Student: A proline near the start of a target helix is surrounded by three side chains of this nanobody. The target is an IrrE N-terminal-like domain-containing protein from Stenotrophomonas.

Target sequence: MERTEESALSQPQESGRPGATRRPASPLVDPSLAPLLTKSPTLRAGLAQADHDNLGVEWGPAGGGTYLVPGVKIVIDENAIGQGPRIARSLSHEVGHHLFTEQPDRTSKQSYVNTLLRGEAAATLSNVQVQRELIAAGEPDIGVSGTGNRPQQYGVIAVELQAGRINRNQALGQIAEVFKTEAPSVGPHATYELYYGAH

Starting nanobody: EVQLVESGGGLVQPGGSLRLSCAASGGTFSNALMGWFRQAPGKEREFVAAILWSNGLTAYADSVKGRFTISADNSKNTAYLQMNSLKPEDTAVYYCAKFSFFAPYDWGQGTLVTVSS

How do they meet?

Tutor: Every structure and binding effect here comes from prediction rather than measurement. Numbering runs sequentially along each chain, not by an antibody scheme. Your proline is target Pro31, touched by binder Leu33 in CDR1 and Leu57 and Ala59 in CDR2.

Student: The first step combines binder mutations Leu52Asn, Leu57Phe and Ser100Asp. What happens?

Tutor: Computed binding goes down sharply. Originally both CDR2 leucines rest against target Pro24, and Ser100 in CDR3 hydrogen-bonds to target Glu5. The variant has no reliable pose. Lost hydrophobic packing or repulsion from Glu5 could contribute, but the mutations can't be separated.

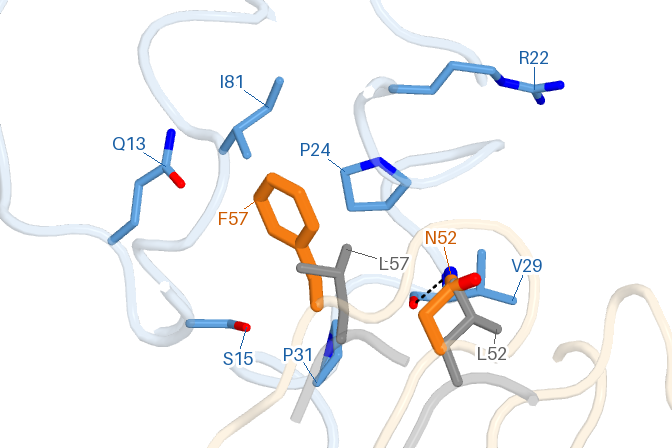
Leu57Phe and Leu52Asn near target Arg22, Pro24, Val29 and Pro31, with old side chains gray, new ones orange and target residues blue. Each close-up shows one of several predicted models, with close polar atoms joined by dashes; the text goes by what most predictions agree on, which may be fewer bonds.

Student: What about Leu33Trp, Leu57Phe and Phe102Leu?

Tutor: The predicted effect is negative, so the starting design stays. There, Leu33 and Leu57 share target Pro31, while Phe102 in CDR3 touches target Glu5 and Asp51. Larger rings might crowd the proline, though the variant's placement is too uncertain to tell.

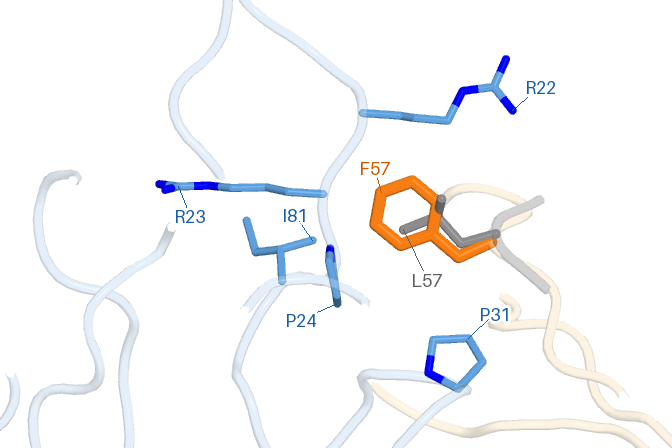
Leu57Phe, laid onto the earlier pose, beside target Arg22, Arg23, Pro24 and Pro31.

Student: And Trp53Leu alone?

Tutor: It is inferior to the start by the score. This CDR2 tryptophan has no lasting contact with the target, and the variant can't be placed reliably, so contacts don't explain the loss.

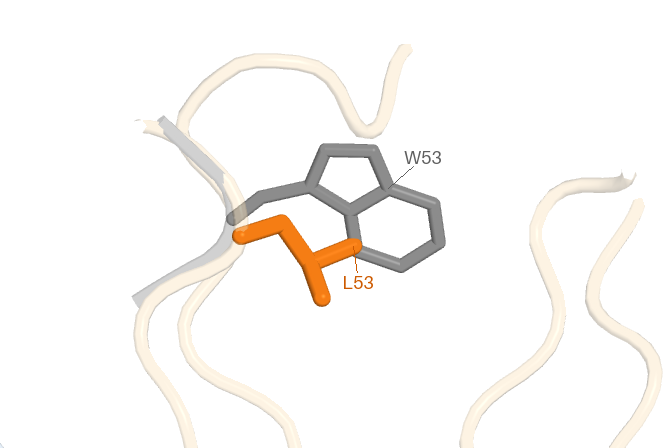
Trp53Leu, with no target residue close enough to draw.

Student: What does Phe101Gly do?

Tutor: Computed binding goes up, making this the best design so far. Phe101 in CDR3 lies against target Glu5 and Leu28, whereas glycine only grazes Leu28. The pose shifts: binder Phe47 gains target Ala34 and binder Pro104 gains target Thr38, while Ser100 loses its hydrogen bonds to the target. A smaller, more flexible residue may let the nanobody settle against the helix.

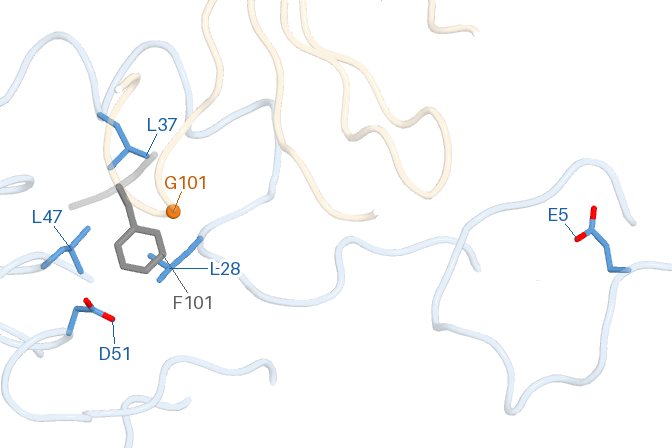
Phe101Gly with target Glu5, Leu28, Leu37, Leu47 and Asp51.

Student: With Gly101 kept, how does Ala103Leu fare?

Tutor: It is computed to be strongly unfavorable and is dropped. Ala103 in CDR3 sits against target Arg44. Leucine may be too bulky in this particular setting, but there is no dependable pose to confirm that.

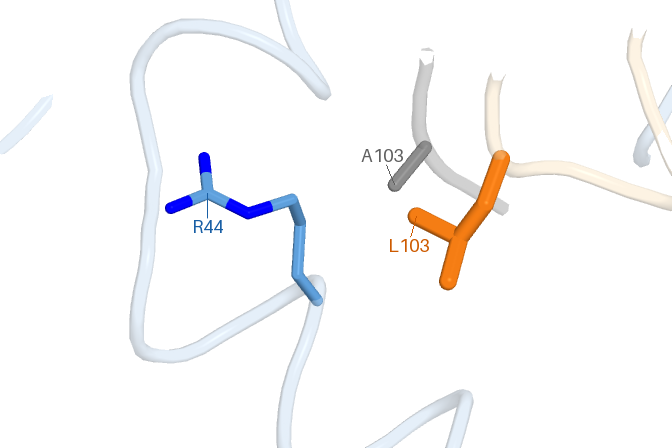
Ala103Leu beside target Arg44.

Student: Suppose CDR2 takes Leu52Val, Leu57Val and Ala59Thr.

Tutor: That variant is expected to be a much weaker binder. All three original residues touch target Pro31, and both leucines reach Pro24. The replacements all branch close to the backbone and may fit those rings poorly, although their contacts are unresolved.

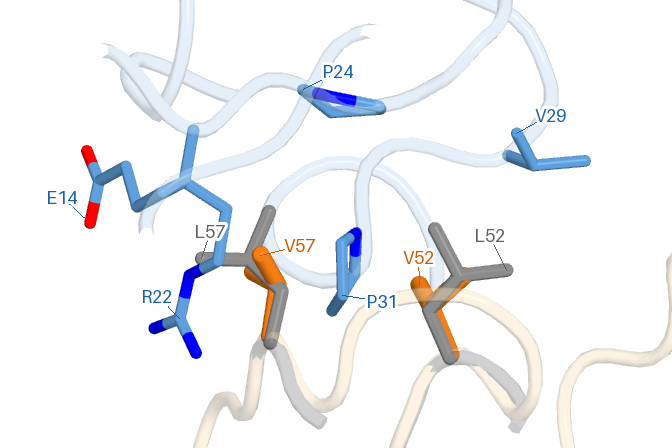
Leu52Val and Leu57Val, laid onto the earlier pose, near target Pro24, Val29 and Pro31.

Student: What comes of Tyr105Ala?

Tutor: The predicted effect is positive, and Ala105 joins Gly101 in the best design so far. This CDR3 tyrosine touches target Thr38 and Arg44 at the start, but has no steady partner once Gly101 is present. Alanine has none either. The pose moves, yet no direct contact accounts for the gain.

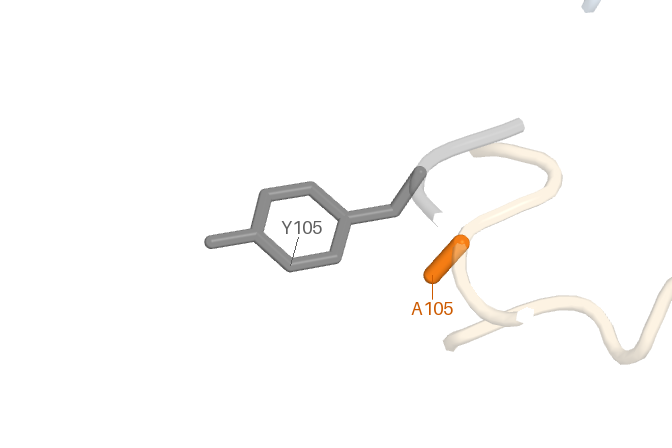
Tyr105Ala, with no target residue within drawing distance.

Student: And Ser100Arg on that design?

Tutor: Computed binding goes down steeply, so serine stays. Neither residue holds a contact with the target at this stage. The nanobody shifts, but the contacts leave the cause open.

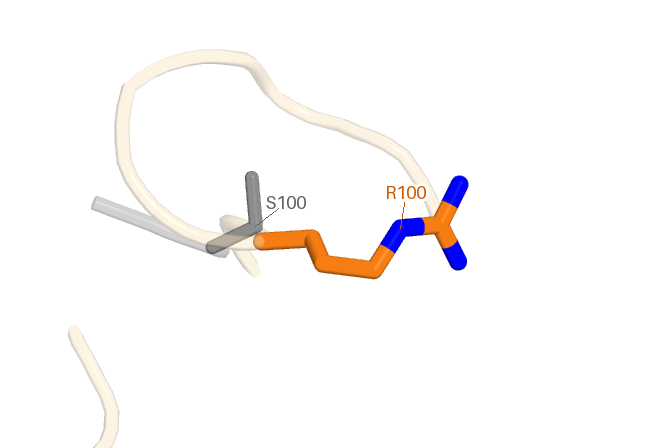
Ser100Arg, with no target residue near enough to show.

Student: The next step brings Leu33Thr, Ser54Gly and Phe102Ile. How does it compare?

Tutor: It is far inferior by the score. In the best design so far, Leu33 covers target Val29 and Pro31, Phe102 meets target Leu47, Ala48 and Asp51, and Ser54 in CDR2 has no stable partner. No trustworthy pose emerges for the variant, perhaps because two hydrophobic contacts are disturbed at once.

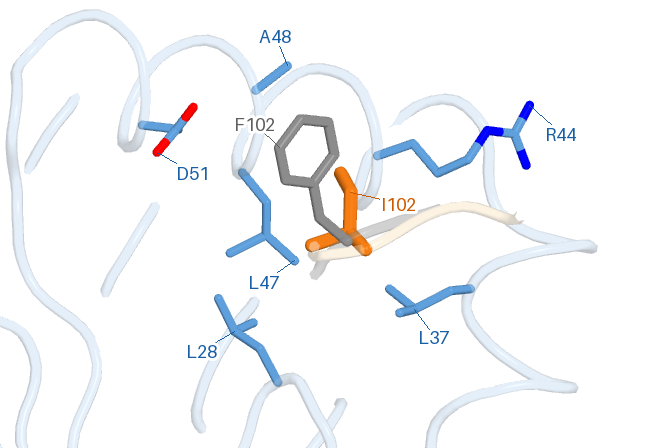
Phe102Ile among target Leu28, Leu37, Leu47, Ala48 and Asp51.

Student: What about Leu57Gln, Phe99Trp and Ala103Leu together?

Tutor: They are computed to be favorable, and all three are carried forward. Leu57 touches target Arg23, Pro24 and Pro31; glutamine keeps Pro31, and its amide suits target Asp30, to which it hydrogen-bonds. In CDR3, Phe99 touches target Ala34, Leu37 and Thr38, while tryptophan keeps only Ala34. Leu103 meets target Arg44, as alanine does.

As the pose shifts, binder Phe102 leaves target Asp51 and gains Leu28 and Leu37, oilier surroundings for its ring. Binder Asn55 loses a hydrogen bond to target Arg23's backbone, and binder Pro104 leaves Thr38. No single mutation can take the credit, and since Ala103Leu alone is unfavorable earlier, its effect may depend on context.

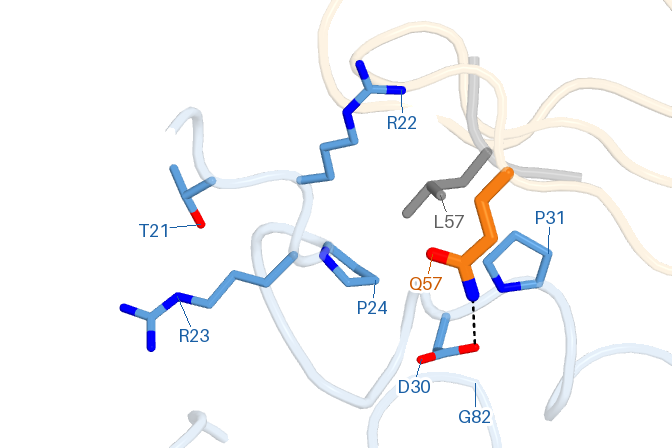
Leu57Gln with target Arg23, Pro24, Asp30 and Pro31.

Student: From there, what does Leu52Ile do?

Tutor: The predicted effect is strongly negative. Leucine spans target Pro24, Val29 and Pro31; isoleucine keeps the prolines but misses Val29. Binder Gln57 gains Pro24 but loses its hydrogen bond to Asp30, and binder Asn55 loses one to target Arg22's backbone. Moving one branch apparently unsettles the neighboring CDR2 contacts.

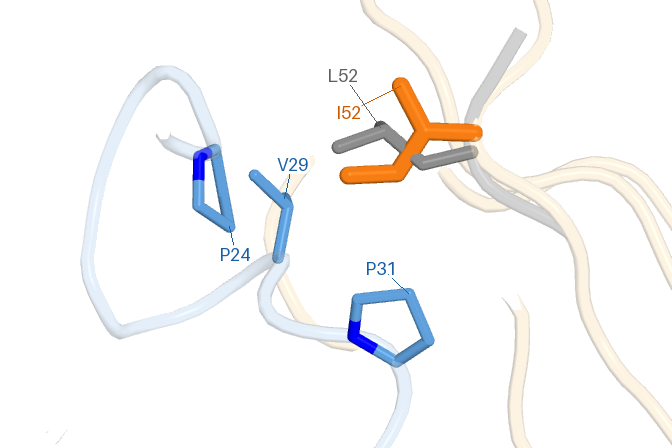
Leu52Ile beside target Pro24, Val29 and Pro31.

Student: And Asn31Leu, Leu33Ile and Phe102Val in the binder?

Tutor: A much weaker binder is expected. Binder Asn31 in CDR1 only brushes target Val29, but Leu33 covers Val29 and Pro31, and Phe102 nestles among target Leu28, Leu37, Leu47 and Ala48. Valine may be too small for that patch, though with three changes and an uncertain pose this is only an inference.

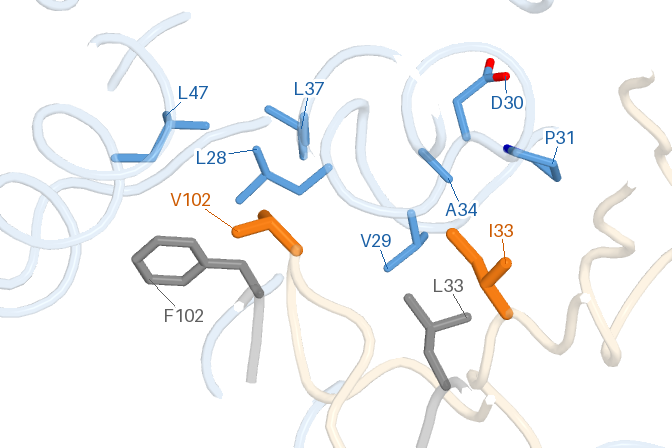
Phe102Val and Leu33Ile with target Leu28, Val29, Pro31, Leu37 and Leu47.

Student: How does Leu52Arg fare?

Tutor: Computed binding goes down a long way. Arginine hydrogen-bonds to target Val29's backbone in a different pose, giving up leucine's packing against Pro24, Val29 and Pro31. As with isoleucine, the likely problem is losing leucine's fit to this nonpolar surface.

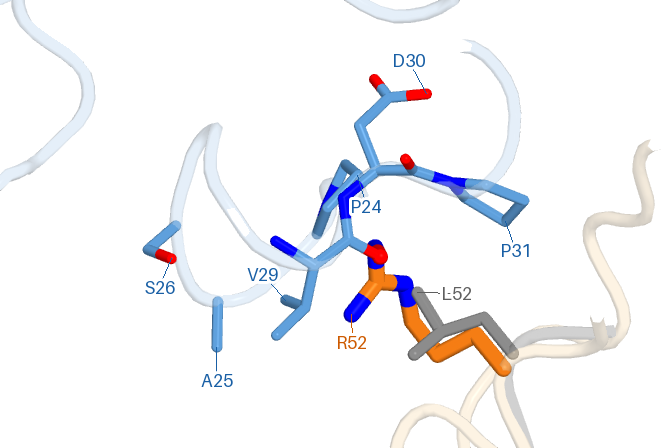
Leu52Arg near target Pro24, Val29, Asp30 and Pro31.

Student: What happens with Asn55Gln, Gln57Lys and Leu103Tyr?

Tutor: The combination is computed to be highly unfavorable. It alters the hydrogen-bond partners of target Arg22's backbone and Asp30, plus the residue against target Arg44. Lysine might seem a match for Asp30, but no credible pose supports a salt bridge or singles out a culprit.

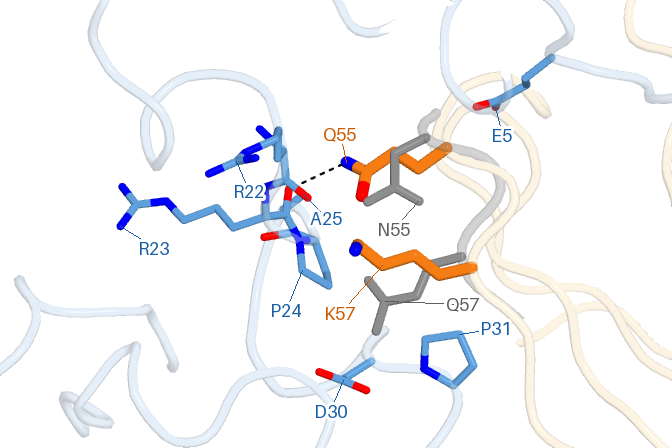
Asn55Gln and Gln57Lys near target Arg22, Arg23, Asp30 and Pro31.

Student: And Leu33Gly?

Tutor: By the score, it is far inferior. Glycine removes the side chain covering target Val29 and Pro31, and the nanobody has no well-defined placement. This single mutation suggests that Leu33's packing matters in itself, though added flexibility could contribute.

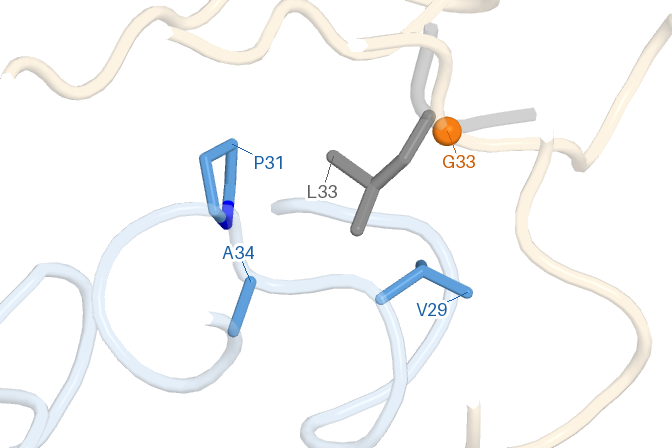
Leu33Gly beside target Val29, Pro31 and Ala34.

Student: Which design is best overall?

Tutor: The one carrying Leu57Gln, Phe99Trp, Phe101Gly, Ala103Leu and Tyr105Ala. It is expected to be a much stronger binder than the start, and its interface is predicted with confidence.

Final sequence: EVQLVESGGGLVQPGGSLRLSCAASGGTFSNALMGWFRQAPGKEREFVAAILWSNGQTAYADSVKGRFTISADNSKNTAYLQMNSLKPEDTAVYYCAKWSGFLPADWGQGTLVTVSS

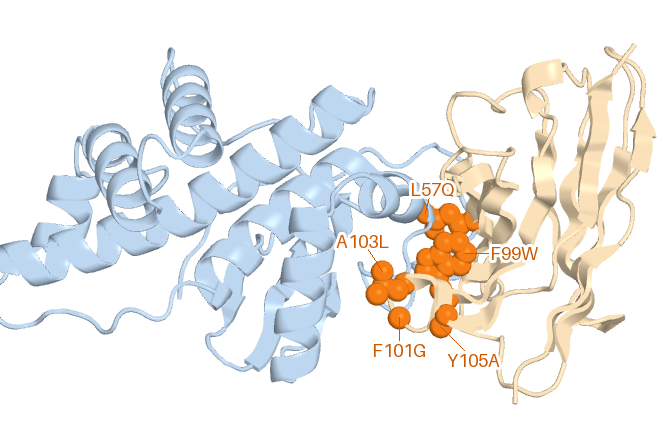
The final complex, with the target pale blue, the binder pale orange and side chains that differ from the start as orange spheres.

Student: So what does this target want from a binder?

Tutor: The predictions favor leucines at binder positions 33 and 52 over target Val29 and Pro31, and Phe102 in the hydrophobic patch around target Leu37 and Leu47. Binder Asn55 and Gln57 supply amides for hydrogen bonds to target Arg22's backbone and Asp30. Binder Trp99 and framework Phe37 and Phe47 line the target helix from Ala34 to Thr38, while binder Leu103 meets Arg44. Positions 55, 57, 99 and 102 change only in combinations, and the framework is untested, so those preferences are less certain.

The predictions also favor small residues at binder positions 101 and 105, and keeping Trp53. They argue against arginine at 52 or 100, stripping the side chain from 33, and treating isoleucine as interchangeable with leucine at 52.